The target is the minor capsid protein of Ligilactobacillus saerimneri, possibly a single domain of it.

Target sequence: MDLADQIQDKINALDLGITVDQGYLTGKQATEVVLYSLPGGTVVEEDFAGNKTERYMFEVTMRSQDQELINRTLFKIAELINDPNFTLTSNDNSFYFTDIEMLGFPHVVSIDVEEFAVYSLDFAVTIDVMNNSKG

Starting binder sequence: DYRDGLRLFYRYYDDDYDDYFELYYDDDGNFYLFLYLDGREYEVVASDNDSFVRQLKEIFAEYLIGSDALYYRRLYNRVLMYYRRAVWAIERQ

The two are predicted to dock like this:
């Protein structure tokens, strides 16, 4: 299922000036943005044919000494999420997009003594997954 | 009657907006969507995905630019979800 890849591609299609990678912050670059896929998802609904609505949580985390850049970057991503025309399309039809929901505004996680700030933006994506198992 | 021979696949009602939809199909591969949005009634009749999606987009266009646009984005995608499930179910019969 290519859900995280499609989210990453949508975010990287924005003109951010930095590439968002999947994974965790490494601290190896002065400015770093990552998309983290929270482990596990929940089945919100299932029909009698085994088709499921599933909800997954994601986090975009950005680290930089430039907090104005962090705010600009994360609020552009928030604007994308809140775009009424937002959608995701799977390359292999492993999911169909139904909803995306911001779970709060971008918020500070930490600031160290060298003034590196870490901010996060949390959101949930709801998808429909067709039952392709043989009966 | 217009609904004679139609089989109900799904009915949805939104308690907060008092909007609803019903999705039906017939034995000839046609889908019938009845929508009630913001006090107005709409109908989609289609025998293929492109026609269904085009008509649905035309109906939702004004709702996706208003103050409740995110709610209508969610409702639009819910209609498509159940349409897709209906197509999938019929193909397996």
């Amino acid at each position: 299922m290519d859900l995280a890849d499609q989210i990453q591609d949508k975010i990287n299609a924005l003109d951010l000036g930095i590439t968002v990678d999947q994974g965790y912050l490494t601290g190896k670059q002065a400015t770093e943005v990552v998309l983290y896929s929270l482990p596990g998802g929940t089945v919100v609904e299932e029909d009698f044919a085994g088709n499921k609505t599933e909800r997954y949580m994601f986090e975009v985390t950005m680290r930089s000494q430039d907090q104005e850049l962090i705010n600009r970057t994360l609020f552009k991503i928030a604007e994308l999420i809140n775009d009424p025309n937002f959608t995701l399309t799977s390359n292999d039809n492993s999911f169909y997009f139904t909803d995306i929901e911001m779970l709060g505004f971008p918020h500070v996680v930490s600031i160290d003594v060298e003034e590196f700030a870490v901010y996060s933006l949390d959101f949930a994506v709801t998808i429909d997954v067709m039952n392709n198992s043989k009966g | 009657d217009y609904r004679d021979g139609l089989r109900l696949f799904y009915r949805y009602y939104d308690d907060d907006y008092d909007d609803y939809f019903e999705l039906y199909y017939d034995d000839d591969g046609n889908f019938y969507l009845f929508l009630y949005l913001d006090g107005r009634e709409y109908e989609v009749v289609a025998s293929d995905n492109d026609s269904f999606v085009r008509q649905l987009k035309e109906i939702f266009a004004e709702y996706l630019i208003g103050s409740d646009a995110l709610y209508y984005r969610r409702l639009y995608n819910r209609v498509l979800m159940y349409y897709r499930r209906a197509v999938w179910a019929i193909e397996r019969q």

All structures and effects described here were predicted by computation, not measured in experiments.

## Round 1

R74E, Y82W, R84S and R85V were introduced into the binder's second helix. R74 had rested against target D99, Y82 had grazed target E45, and R84 had lain on target Y96 and M130. R85 had formed salt bridges with target E45, D47 and D128, hydrogen-bonded to T53 and touched N51.

The predicted effect was strongly negative, and the variant could not be placed reliably on the target. Removing positive charge opposite acidic residues was a plausible cause, though no substitution could be singled out.

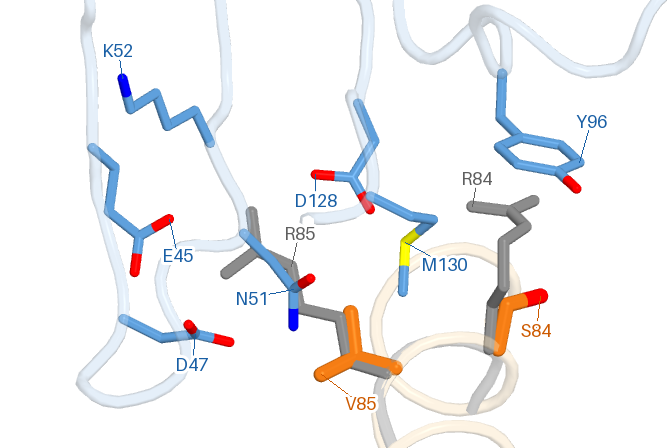
R85V and R84S are overlaid on the earlier pose near target E45, D47, Y96 and D128, with old side chains gray, new ones orange and target residues blue. Only one of the repeated predictions is pictured each time, with dashes for its possible hydrogen bonds; only those that persist from model to model count as bonds in the text.

## Round 2

L70V shortened a side chain in the binder's second helix that had leaned on target N82. This had a large negative predicted effect, leaving no dependable binding arrangement. Valine has less reach than leucine and suits helices less well, and either property could have mattered.

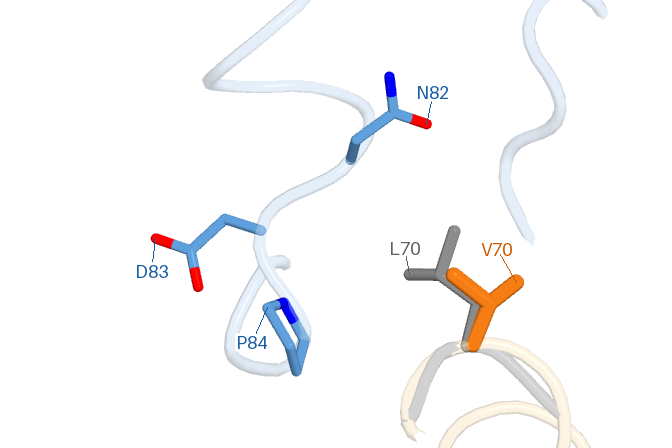
L70V is overlaid on the earlier pose near target N82, D83 and P84.

## Round 3

This round combined L64W, R73Y, R84F and R85N. Binder L64, in the first helix, had brushed target P84. Binder R73 had hydrogen-bonded to the backbone of target I81, D83 and I100, touched P84 and formed a salt bridge with D99. R84 and R85 had their starting contacts.

Together they had a sharply negative predicted effect, and no convincing complex emerged. The replacements probably could not reproduce the arginines' charged, long-reaching interactions.

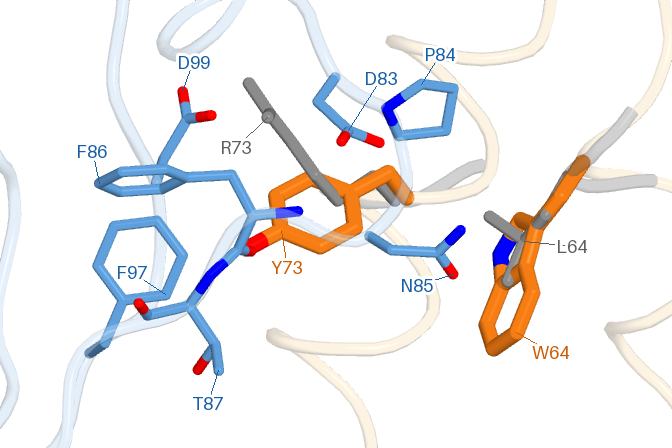
R73Y and L64W are overlaid on the earlier pose near target D83, P84 and D99.

## Round 4

L64V altered only the binder leucine that had brushed target P84. The predicted effect was strongly negative, with the binder's position left uncertain. So light a contact did not explain this; the leucine may also have supported the binder's fold.

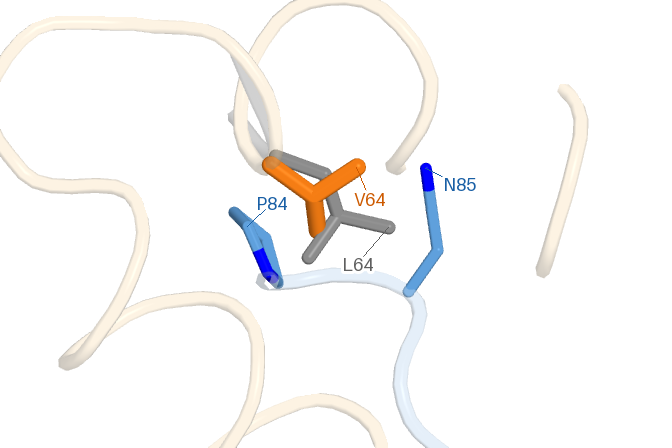
L64V is shown near target P84 and N85.

## Round 5

A69R enlarged a residue in the binder's second helix that had sat against target P84. The predicted effect was negative. Arginine still touched P84 but gained no partner, which suggested that a small side chain suited this spot beside the proline ring.

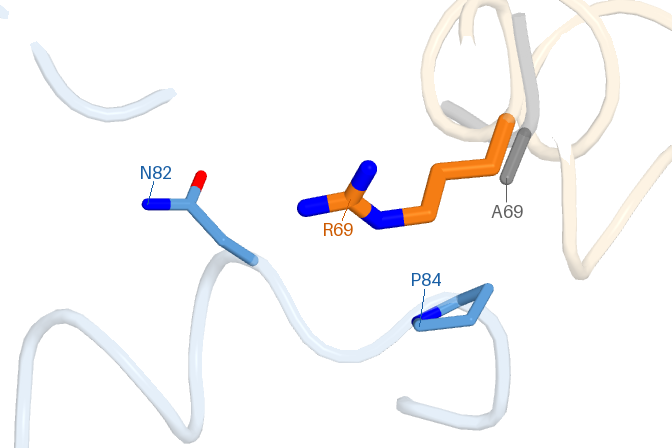
A69R is shown near target N82 and P84.

## Round 6

R73V, Y82E, W88Y and R92K were made together. Binder R73 had bonded to the target backbone, and Y82 had grazed target E45. W88 had covered target A49, N51, M130 and N131, while R92 had hydrogen-bonded to the N131 backbone.

A large negative effect was predicted, without a trustworthy placement. Valine cannot form R73's side-chain hydrogen bonds, and E82 may have been repelled by target E45, but the individual contributions were unresolved.

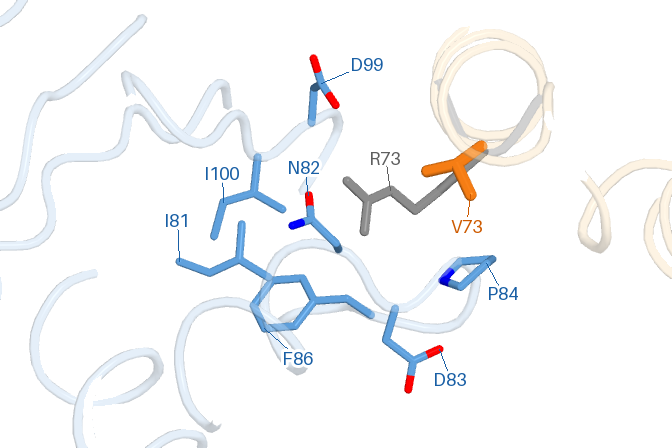
R73V is overlaid on the earlier pose near target I81, D83, D99 and I100.

## Round 7

R73A, R84W, R85Q and R92Q replaced binder arginines that had engaged, respectively, the target backbone and D99, Y96 and M130, the acidic cluster around D47, and N131.

The predicted effect was heavily negative, and the complex was poorly defined. Losing so much positive charge probably suited this acidic surface badly.

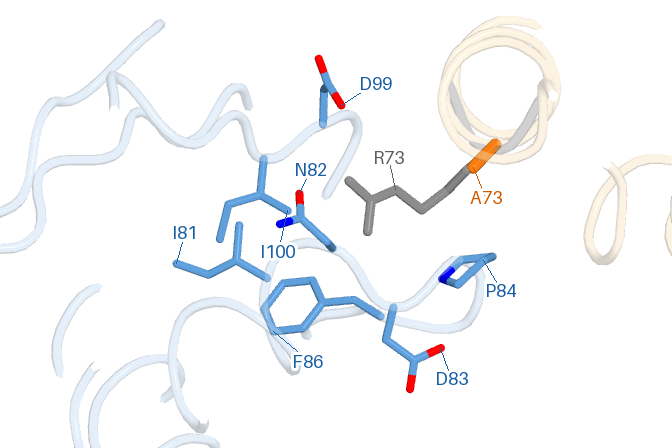
R73A is overlaid on the earlier pose near target I81, D83, D99 and I100.

## Round 8

R85A by itself removed the binder side chain that had bridged target E45, D47 and D128 and hydrogen-bonded to T53. Its predicted effect was strongly negative, and no reliable arrangement remained.

This isolated the importance of R85, whose guanidinium group probably offset the clustered negative charges. Its loss could have been enough to account for rounds 1, 3 and 7.

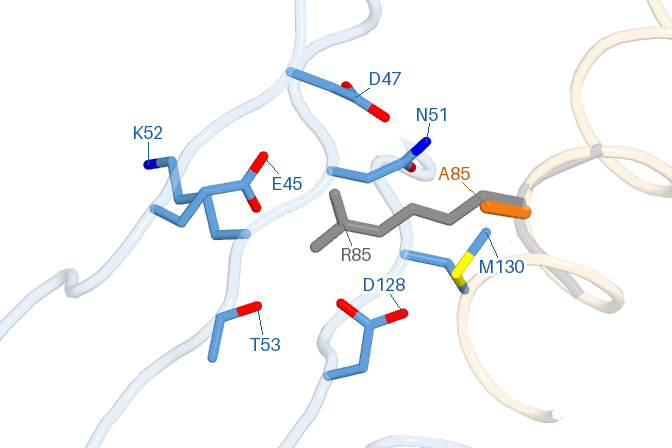
R85A is overlaid on the earlier pose near target E45, D47, T53 and D128.

## Round 9

N77F replaced an asparagine in the binder's second helix that had touched target T98 and hydrogen-bonded to its backbone. The predicted effect was positive, and the variant became the best design so far.

Phenylalanine gave up the hydrogen bond but lay against target T87, F97 and T98. Broader nonpolar contact apparently outweighed the lost polar interaction.

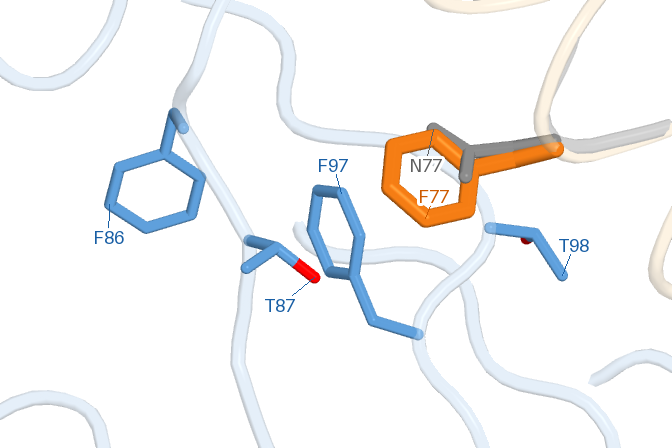
N77F is shown near target T87, F97 and T98.

## Round 10

Y32H, L33A, V53A and W88Y were added to the N77F design. Binder Y32 and L33, in the third strand, and V53, in the first helix, had made no lasting target contact. W88 had covered target A49, N51, M130 and N131.

The combination had a positive predicted effect and was carried forward. Y88 kept the tryptophan's partners and added a hydrogen bond to the target N131 backbone, while binder R84 gained a salt bridge with target D128. These bonds may explain the gain, although the other substitutions, still away from the target, could have acted through the fold. W88Y had also appeared in round 6, so that loss probably came from its companions.

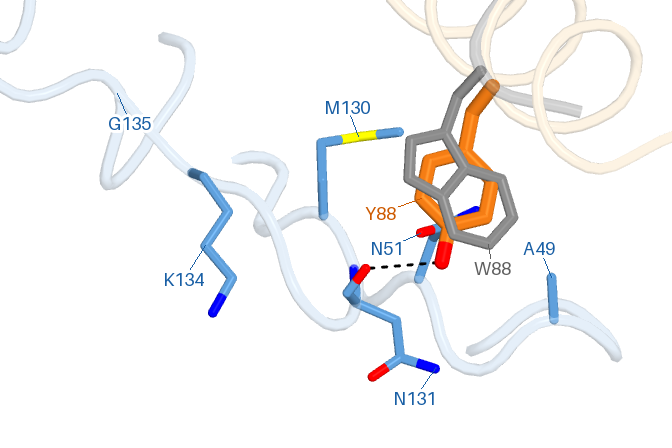
W88Y is shown near target A49, N51, M130 and N131.

## Round 11

This round brought together Y10D, L70F, R73Y and R74A. Binder Y10, in the first strand, had skimmed target D47, and L70 had leaned on target N82. R73 had bonded to the target backbone, and R74 had met target D99.

Relative to the best design so far, the predicted effect was strongly negative, with no credible placement. Lost R73 hydrogen bonds and a new acid near target D47 were both possible causes.

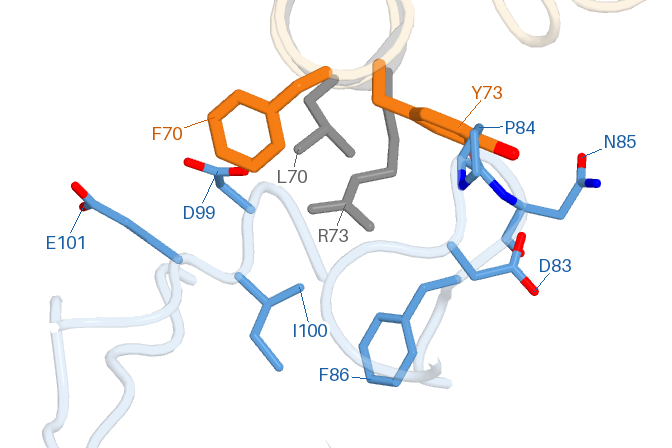
R73Y and L70F are overlaid on the earlier pose near target D83, P84 and D99.

## Round 12

The substitutions were D27R, L70R, M81R and Y88P. Binder D27, in a loop, had lacked a regular target partner. L70 had touched target N82, M81 had lain across target T98 and D128, and Y88 had covered the patch around target N131.

Their predicted effect was severely negative, and the binding geometry was unresolved. Proline removed the aromatic ring and may have distorted the helix. Added positive charge evidently did not guarantee a benefit.

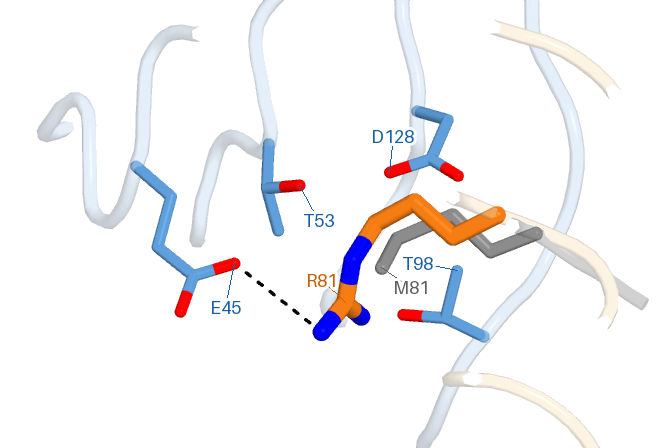
M81R is shown near target E45, T53, T98 and D128.

## Round 13

L8F changed a residue in the binder's first strand that had no persistent target contact. The predicted effect was essentially neutral, and the substitution was not kept. Phenylalanine also stayed clear of the target, which probably explained the tolerance.

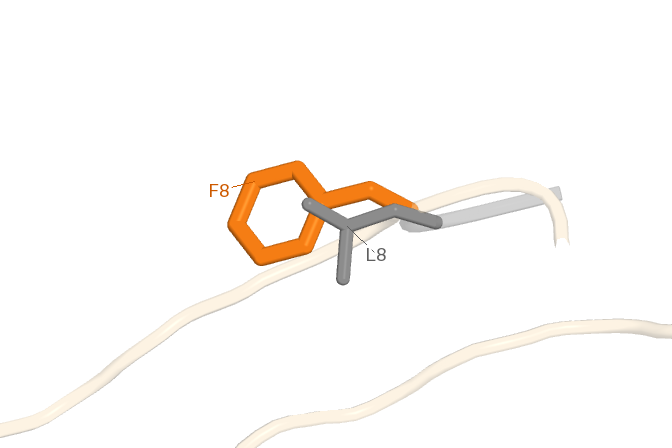
L8F is shown with no target residue close enough to be drawn.

## Round 14

R73I, F77W, M81S and R84F ran along the binder's second helix. R73 had bonded to the target backbone, F77 had met target T87, F97 and T98, and M81 had touched target T98 and D128. R84 had contacted target Y96, M130 and D128.

A strongly negative effect was predicted, and the variant found no well-defined position. The loss of arginine bonds and methionine packing could explain this, leaving tryptophan's own suitability unknown.

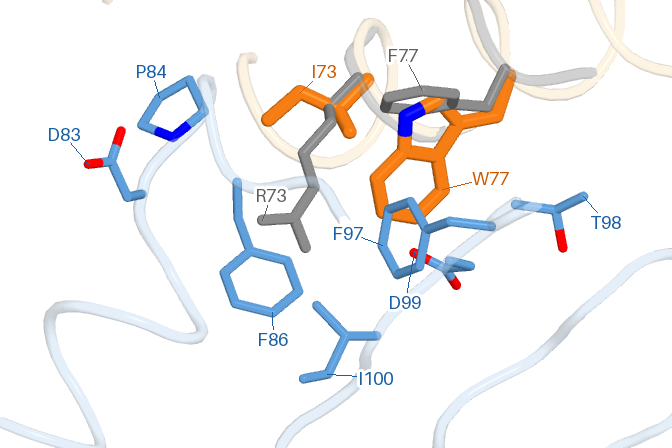
F77W and R73I are overlaid on the earlier pose near target P84, F97, T98 and D99.

## Round 15

R74A, M81I, R84K and R92D were combined. Binder R74 had met target D99, M81 had touched target T98 and D128, and R84 had contacted target Y96, M130 and D128. R92 by now only grazed target N131.

The predicted effect was strongly negative, and the binder sat differently. A74 met target F105, I81 brushed target N82, and D92 had no regular partner. K84 formed a salt bridge with target D99 and hydrogen-bonded to the I100 backbone. These new contacts apparently did not compensate for the original fit.

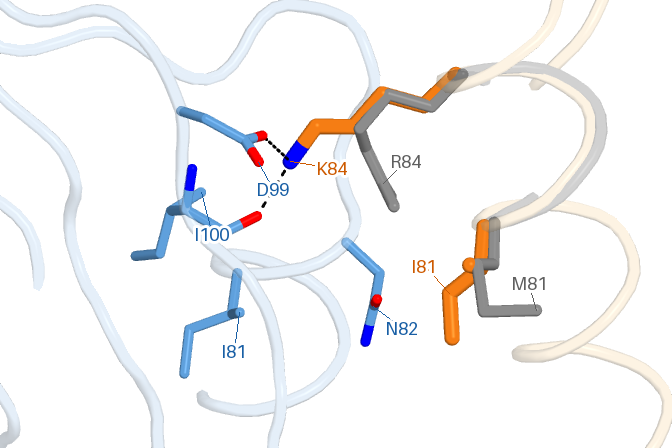
R84K and M81I are shown near target I81, N82, D99 and I100, with the old binder overlaid on the new pose.

## Round 16

A69G, R74I, R85M and R92Y changed binder residues that had contacted, respectively, target P84, D99, the acidic cluster and, lightly, N131.

The round had a large negative predicted effect and yielded no dependable complex. Methionine is long but uncharged, so the result was consistent with a need for positive charge at binder position 85, although glycine may also have weakened the helix.

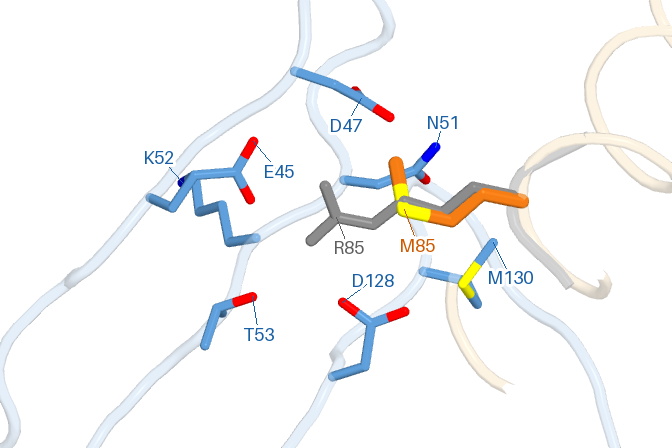
R85M is overlaid on the earlier pose near target E45, D47, T53 and D128.

## Round 17

Y10W, L64F, R74H and R92I were introduced together. Binder Y10 and R92 had skimmed target D47 and N131, respectively, while L64 had rested on target P84 and R74 on target D99.

The predicted effect was strongly negative, with the placement again uncertain. Crowding by F64 or loss of the arginine near target D99 might have contributed, but the contacts did not identify a cause.

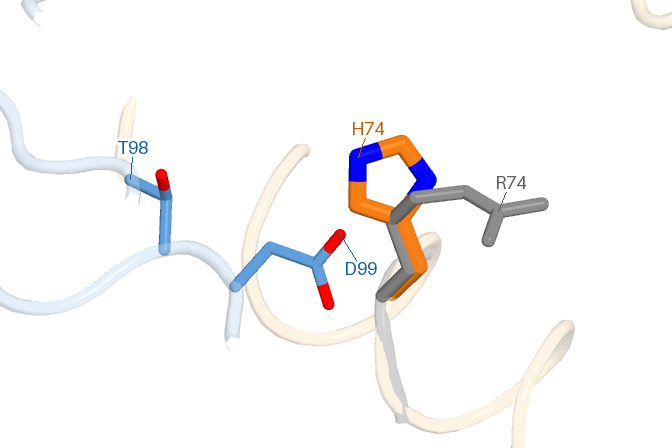
R74H is overlaid on the earlier pose near target T98 and D99.

## The final design

The best design overall came from round 10 and carried Y32H, L33A, V53A, N77F and W88Y. It had a confidently modelled interface and was predicted to be far better than the starting binder.

Final binder sequence: DYRDGLRLFYRYYDDDYDDYFELYYDDDGNFHAFLYLDGREYEVVASDNDSFARQLKEIFAEYLIGSDALYYRRLYFRVLMYYRRAVYAIERQ

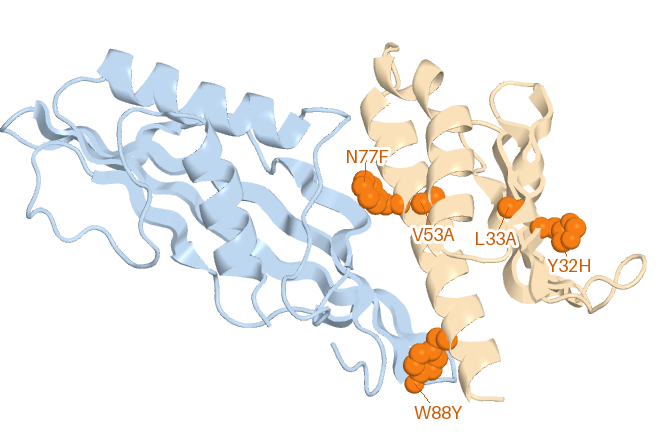
The whole final complex shows the target in pale blue, the binder in pale orange and the side chains that differ from the start as orange spheres.

The predictions favored an interface carried by the binder's second helix. The clearest preferences were arginine at position 85, facing target E45, D47 and D128, and phenylalanine at 77, against target T87, F97 and T98. Around target N82 and P84, they favored leucine over valine at binder positions 64 and 70, and alanine over arginine at 69.

Evidence from combined substitutions was less direct. It favored keeping binder R73 for hydrogen bonds to the target backbone, R74 beside target D99, M81 across target T98 and D128, and R84 against target Y96, M130 and D128. Position 88 suited an aromatic ring, with tyrosine also bonding to target N131. The predictions weighed against removing these arginines, shortening the contacting leucines or placing proline in the binding helix.